User: The target is homeobox protein SIX6-like from Ctenocephalides felis: MEAPLDMSSRALPGPLLSQGVPPAPPLPTLSFTLDQVSSVCETLEESGDIERLARFLWSLPVAHPNILELDRSEAVLRARAIVAFHSGHFRELYAILERHKFTRDSHGKLQAMWLEAHYQEAEKLRGRPLGPVDKYRVRKKFPLPYSISEGEPKSHCFKERTRNLLREWYLQDPYPNPTKKRELAQATGLTPTQVGNWFKNRRQRDRAAAAKNR

The starting minibinder is: EDEEDEEARKKREEFAEKIVKIFDKMQEAAPKFRKRYKEYEKVMKDDDPSEKKVKKARKALDKAEKDLEKYIRLAKKLFEEIQELDDDERRR

A model of the two together, with the target as the first chain:
């Protein structure tokens, strides 16, 4: 039932102060539905405003009066995963992805974050980029959890191969020359400009992730 | 054409900015309310609480509650406004 969260409007002190968790006193009921909170998360995610998304999630009431209800929203869970990833809180990211089932619409983004987080942790431990063998070992050691992969058809296999090819070369050489861009473009079905943009955007994302961890 | 989509996108971004600021304020107000609530509970658990202490604790609790409710009302109004925008777009 997607009824509004329990909206006891103003619980005043008295005989009925406790709601089953003795150390947490009741807050005034937030009169916001799960759909409203999810809509804010989706809007901020779509705009790419990760900083405001993080602030919004941290602004939710401290009393967590409906924290379990928030975990029923895929948009909220995805938002928490995105913020955890960009904040470098990878242990939190893994916990979210392992404990909650996501629909196929979220799988591509969440899979990418899972893999990239494990790669970044491995690179930090080594102090240098991972080669293709190292990445294969990371993927084998940390397989995608069922929650973000089970039931997915192989419809993204072609795009996954494209991304894997570009990613493998990026990890050996983030700055491909024009000849290599053309080779990668032919292998992936992209234009050389699209390949160049992919490498540029990946470098920018890696710099942002490193800055947040430092 | 694309002008209406761009204006709707700007309105959603303005909504998100405003709602985040209001939620920031609720994040500040909620712990204050919780603290005053605990103080009031403690006073009321005393077998013979001072009338002066009860009045003082209740006044502080009421003020903290009013501050929190103000931001809840503002957030509700914003959600109503954006819901009307979403309803208009769905009719297109």
């Amino acid at each position: 039932m997607e009824a509004p969260l329990d909206m006891s409007s103003r619980a005043l002190p008295g005989p009925l102060l406790s709601q089953g968790v003795p150390p947490a006193p009741p807050l005034p009921t937030l009169s916001f539905t799960l759909d409203q909170v999810s809509s804010v998360c989706e809007t901020l995610e779509e705009s790419g405003d990760i900083e405001r998304l993080a602030r919004f999630l941290w602004s939710l009431p401290v009393a967590h009066p409906n924290i379990l209800e928030l975990d029923r929203s895929e948009a909220v869970l995805r938002a928490r995963a995105i913020v955890a990833f960009h904040s470098g809180h990878f242990r939190e990211l893994y916990a979210i992805l392992e404990r909650h089932k996501f629909t196929r619409d979220s799988h591509g983004k969440l899979q990418a974050m899972w893999l990239e987080a494990h790669y970044q942790e491995a690179e930090k431990l080594r102090g240098r980029p991972l080669g293709p063998v190292d990445k294969y070992r990371v993927r084998k050691k940390f397989p995608l959890p069922y929650s973000i992969s089970e039931g997915e058809p192989k419809s993204h296999c072609f795009k996954e191969r494209t991304r894997n090819l570009l990613r493998e070369w990026y990890l050996q050489d983030p700055y491909p020359n024009p000849t290599k861009k053309r080779e990668l473009a032919q292998a992936t079905g992209l234009t050389p400009t699209q390949v160049g943009n992919w490498f540029k955007n990946r470098r920018q994302r890696d710099r942002a992730a490193a800055a947040k961890n430092r | 054409e694309d002008e209406e989509d761009e204006e709707a996108r700007k309105k959603r971004e303005e909504f998100a900015e405003k709602i985040v600021k209001i939620f920031d304020k609720m994040q500040e107000a909620a712990p204050k309310f919780r603290k005053r609530y605990k103080e009031y509970e403690k006073v009321m658990k005393d077998d013979d609480p001072s009338e002066k202490k009860v009045k003082k604790a209740r006044k502080a609790l009421d003020k903290a509650e009013k501050d929190l409710e103000k931001y809840i009302r503002l957030a509700k109004k914003l959600f109503e406004e954006i819901q009307e925008l979403d309803d208009d777009e769905r009719r297109r």

All structures and changes in binding discussed here are predictions, not measurements.

What happens on changing binder alanine 16 to tyrosine and isoleucine 19 to methionine?

Advisor: Predicted binding is weaker, so the starting sequence remains the working design. Ala16 sits against target Thr43 and Leu44, and Ile19 against target Val40, but the mutant cannot be placed reliably. Tyrosine may be too bulky here, though either change could be responsible.

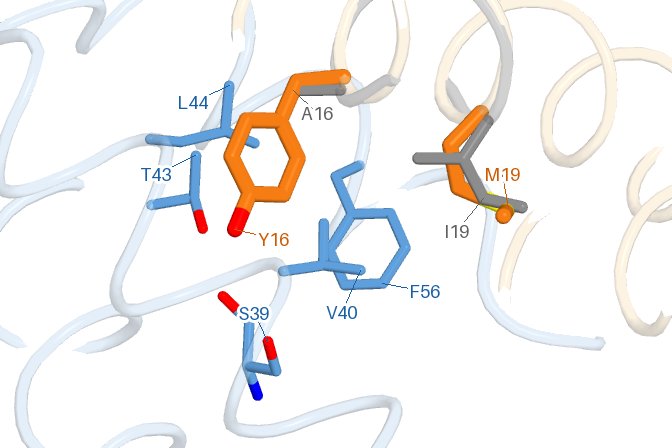
Alanine 16 to tyrosine and isoleucine 19 to methionine, overlaid on the earlier pose near target Val40, Thr43 and Leu44, with old side chains gray, new ones orange and target residues blue. The close-ups each come from a single predicted structure, whose polar contacts are dashed; the text follows the consensus of the predictions, so the two can differ.

User: What about glutamate 13 to isoleucine, glutamine 27 to arginine and glutamate 41 to arginine?

Advisor: This mutant is far superior by the score and becomes the working design. All three lie in the binder's first helix. Glu13 only grazes target Ser47, whereas Ile13 rests against both Thr43 and Ser47. Arg27 keeps glutamine's contact with target Trp58 and adds a hydrogen bond to Ser59. Arg41 finds no lasting partner. The first two plausibly help, but the pose also shifts and no change is isolated.

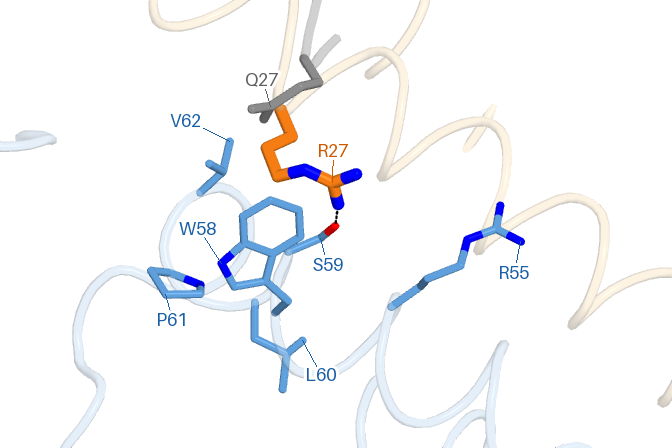
Glutamine 27 to arginine beside target Trp58 and Ser59.

User: And alanine 75 to tyrosine, in the second helix?

Advisor: Predicted binding is much weaker. Ala75 touches target Phe32; tyrosine also reaches Leu30 and hydrogen-bonds to the Ser31 backbone. Meanwhile binder Ile13 loses target Thr43. Despite its extra contacts, the ring may be too large to let the binder seat well.

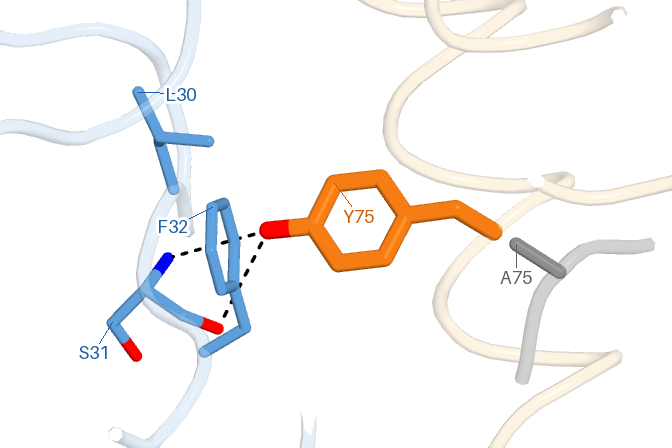
Alanine 75 to tyrosine near target Leu30, Ser31 and Phe32.

User: Does glutamate 17 to aspartate matter?

Advisor: Yes, it is inferior by the score. Glu17 forms a salt bridge with target Arg52, though it also lies near the like-charged Asp49. Aspartate still touches Arg52, but the bridge is lost and the pose moves. The shorter side chain probably lacks the reach to pair well.

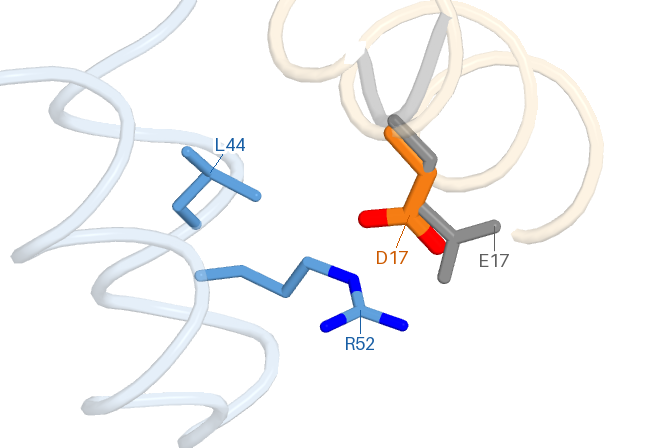
Glutamate 17 to aspartate near target Leu44 and Arg52, with the old binder overlaid on the new pose.

User: How about tyrosine 37 to isoleucine, tyrosine 40 to alanine and isoleucine 72 to methionine?

Advisor: Together they weaken predicted binding. Ile37 trades a glancing contact with target Pro25 for one with Leu27, binder position 40 has no stable partner either way, and Met72 keeps isoleucine's contact with target Leu30. The binder shifts and gains contacts elsewhere, so the loss has no evident cause.

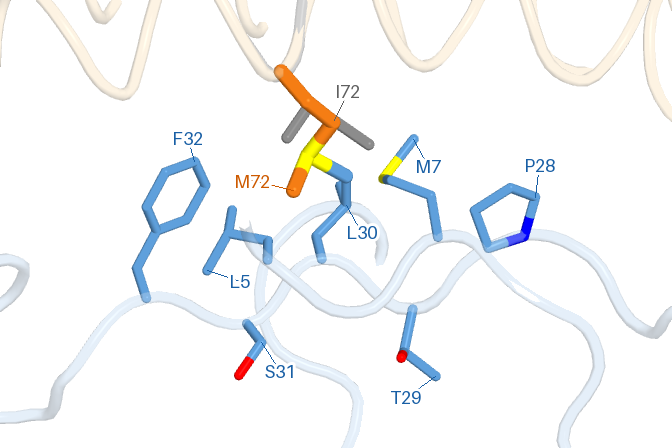
Isoleucine 72 to methionine near target Pro28 and Leu30.

User: What does isoleucine 82 to lysine do?

Advisor: Predicted binding is essentially unchanged, and the working design stays. Lysine turns a faint contact with target Ser39 into a hydrogen bond, and binder Arg12 gains a salt bridge to target Glu46. In the shifted pose, however, binder Ile13 loses target Thr43 and binder Ile72 loses target Leu30, which may cancel the gains.

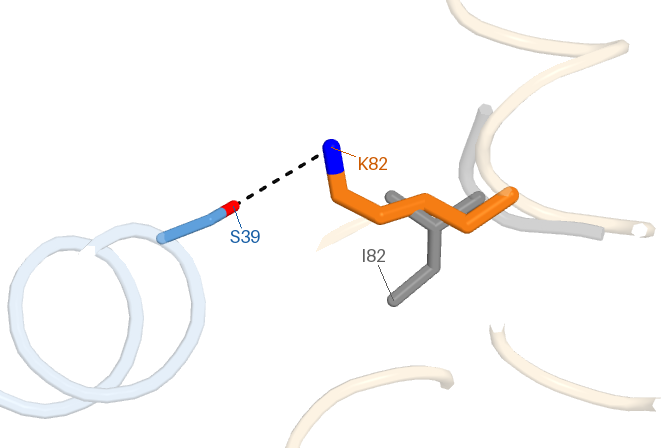
Isoleucine 82 to lysine beside target Ser39, with the old binder overlaid on the new pose.

User: And tyrosine 37 to arginine?

Advisor: Predicted binding is stronger, and this becomes the working design. Where tyrosine only brushes target Pro25, arginine lies along Ala24 and Leu27 and hydrogen-bonds to the Pro25 backbone. Binder Arg41 and Leu61 also gain contacts with this proline-rich loop. Such loops offer exposed carbonyl oxygens, which probably suit a long, flexible hydrogen-bond donor.

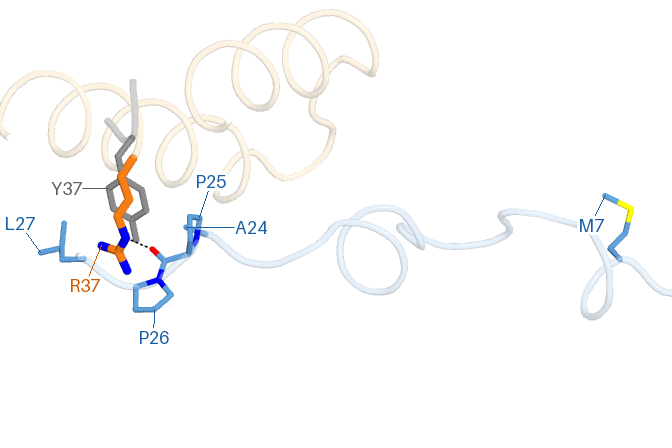
Tyrosine 37 to arginine beside target Ala24, Pro25 and Leu27.

User: What about arginine 27 to lysine, glutamate 65 to leucine and phenylalanine 79 to methionine?

Advisor: By the score, the mutant is inferior. Lys27 keeps target Val62 but loses arginine's contact with Trp58 and its hydrogen bond to Ser59. Leu65 adds target Pro28 to glutamate's Pro25. Met79 keeps the ring's partners, target Phe32, Gln36 and Val40, and adds Val37. The losses at position 27 could matter, but this mutant cannot apportion the effect.

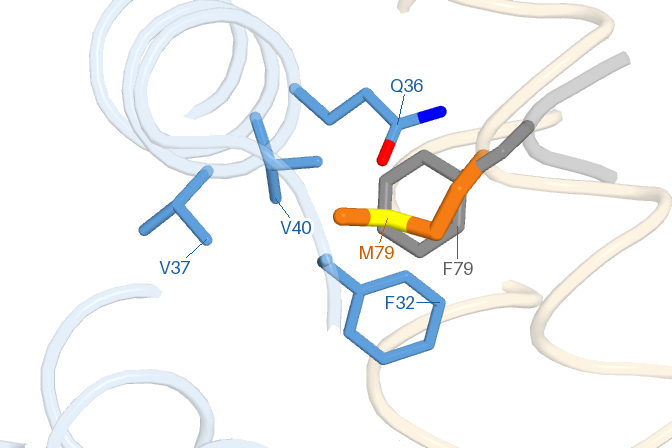
Phenylalanine 79 to methionine among target Phe32, Gln36, Val37 and Val40.

User: And phenylalanine 79 to methionine alone?

Advisor: Predicted binding is weaker with this change by itself. Methionine again adds target Val37, but binder Met26 and Ala75 both lose target Phe32. The rigid aromatic ring probably holds this hydrophobic cluster together better than a flexible chain.

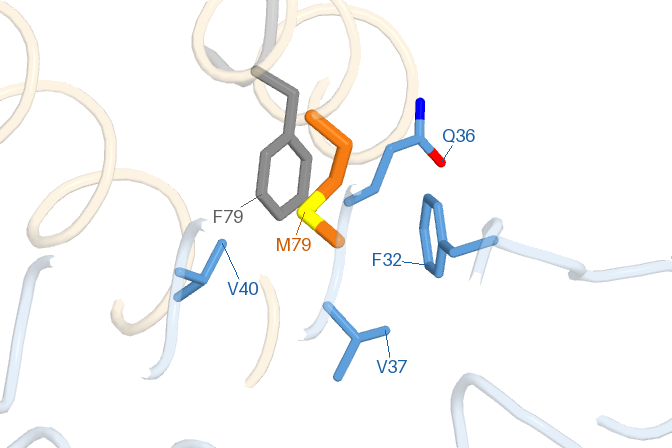
Phenylalanine 79 to methionine alone, near target Phe32, Gln36, Val37 and Val40.

User: How does isoleucine 13 to threonine fare?

Advisor: It comes out inferior by the score. Isoleucine fits against target Thr43 and Ser47, while threonine only skims them. A larger, nonpolar side chain seems to cover this part of the target helix better.

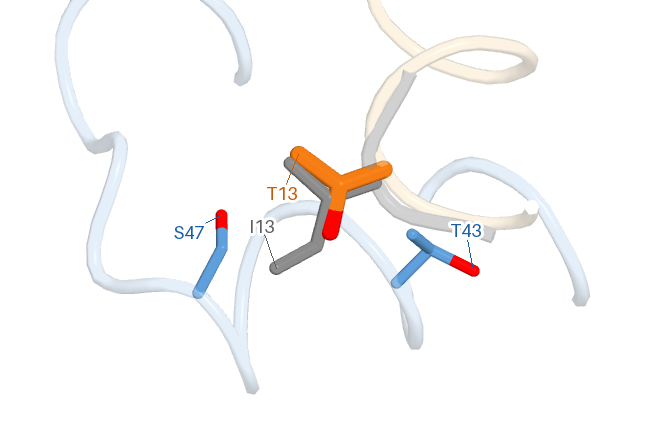
Isoleucine 13 to threonine beside target Thr43 and Ser47.

User: What about arginine 12 to tyrosine, aspartate 24 to threonine and phenylalanine 79 to proline?

Advisor: Predicted binding is far weaker. In the working design, Arg12 touches target Thr43, Asp24 forms a salt bridge with target Arg55, and Phe79 occupies the patch around target Phe32. The mutant has no dependable placement. Proline is a plausible cause, since it removes the ring and tends to break helices, but the other changes may contribute.

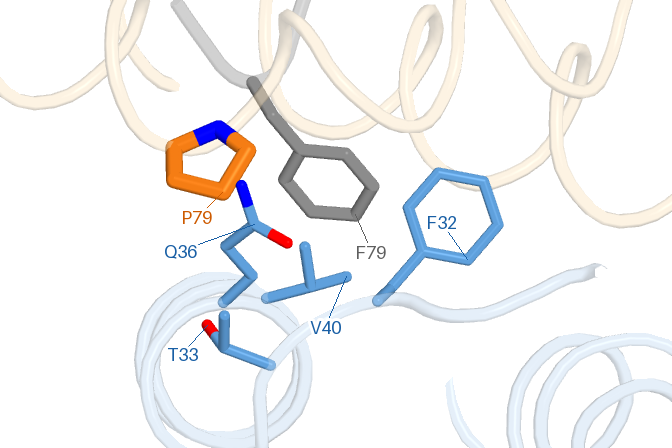
Phenylalanine 79 to proline, overlaid on the earlier pose near target Phe32, Gln36 and Val40.

User: And isoleucine 19 to tryptophan with isoleucine 72 to tyrosine?

Advisor: That pair is far inferior by the score. The isoleucines meet target Val40 and Leu30 respectively, while the mutant's position on the target is uncertain. One or both rings may overfill spaces suited to compact side chains.

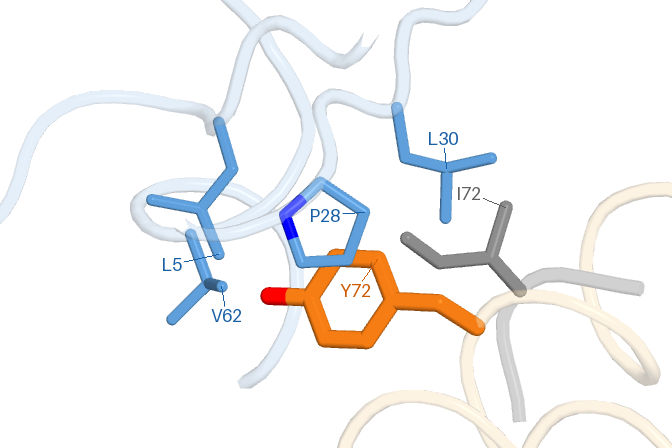
Isoleucine 72 to tyrosine near target Pro28 and Leu30.

User: What of alanine 30 to leucine, leucine 68 to phenylalanine and lysine 76 to isoleucine?

Advisor: Predicted binding weakens. Leu30 meets target Val62 more fully than alanine does, while Phe68 and Ile76 keep the old contacts with target Pro28 and Phe32. Elsewhere, binder Arg12, Phe23 and Met26 lose target Thr43, Ser59 and Phe32 respectively. Added bulk may disturb the neighbours' fit.

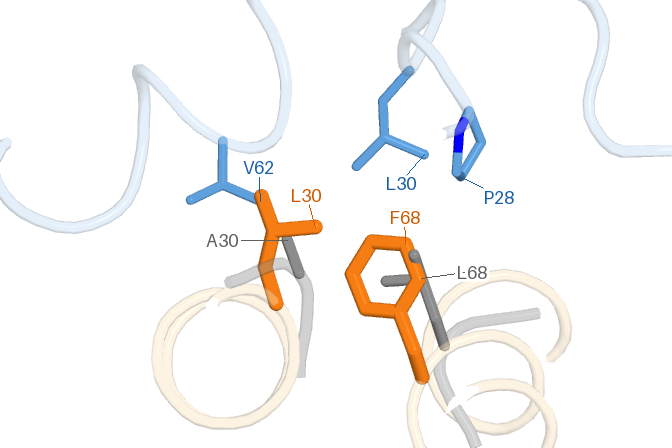
Leucine 68 to phenylalanine and alanine 30 to leucine near target Pro28, Leu30 and Val62.

User: And aspartate 24 to valine with glutamate 65 to leucine?

Advisor: Predicted binding is stronger, making this the working design. Val24 gives up the salt bridge to target Arg55 and instead nestles against Arg55 and Trp58. Leu65 again spans target Pro25 and Pro28. Nonpolar contact with these rings may outweigh the lost bridge and binder Arg27's lost hydrogen bond to target Ser59, though neither change is tested alone.

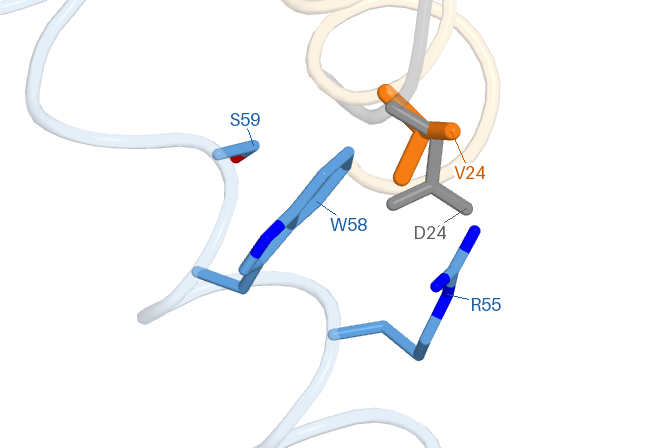
Aspartate 24 to valine beside target Arg55 and Trp58.

User: What about glutamate 51 to leucine, valine 54 to isoleucine and phenylalanine 79 to methionine?

Advisor: The score rates this mutant inferior. Position 51 has no persistent target contact either way, Ile54 keeps target Val21, and Met79 keeps the ring's partners. Binder Gln83 and Asp86 gain hydrogen bonds, but binder Met26 again loses target Phe32, as with methionine 79 alone, suggesting that change contributes.

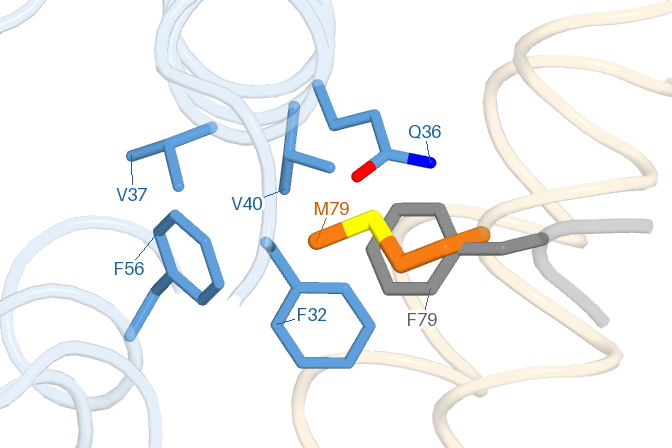
Phenylalanine 79 to methionine near target Phe32, Gln36 and Val40.

User: Which design is best overall, and what does this target want?

Advisor: The best carries Ile13, Val24, Arg27, Arg37, Arg41 and Leu65. It has a confidently modelled interface and far stronger predicted binding than the start: EDEEDEEARKKRIEFAEKIVKIFVKMREAAPKFRKRRKEYRKVMKDDDPSEKKVKKARKALDKALKDLEKYIRLAKKLFEEIQELDDDERRR

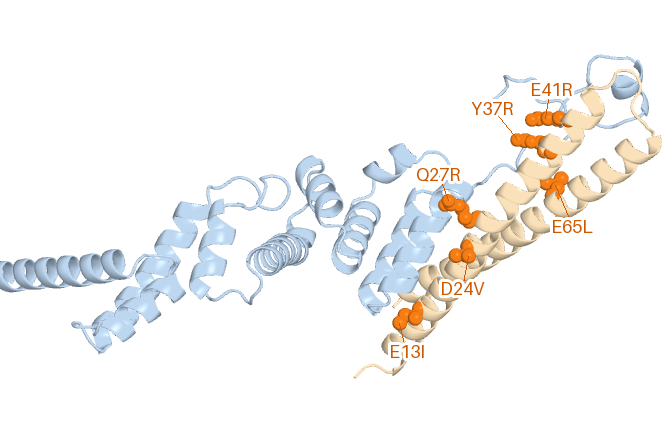
The final complex, with the target pale blue, the binder pale orange and side chains that differ from the start as orange spheres.

The predictions favor a hydrophobic core around target Phe32 and Val40, with an aromatic ring at binder position 79, a small residue at 75, and support from binder Ile19, Phe23 and Met26. Near target Thr43 to Ser47, they favor isoleucine at binder position 13, probably with a small residue at 16. Target Arg52 prefers glutamate to aspartate at binder position 17.

Along the proline-rich loop, arginine is favored at binder position 37. Binder Leu65 on that loop, and binder Val24 and Arg27 around target Trp58, also appear suitable, though their evidence comes from combined changes.

The predictions argue against methionine at binder position 79, threonine at 13 and tyrosine at 75. Less certainly, they discourage proline at 79 and large rings at 16, 19 and 72. An extra hydrogen bond is not enough to improve predicted binding when packing elsewhere may suffer.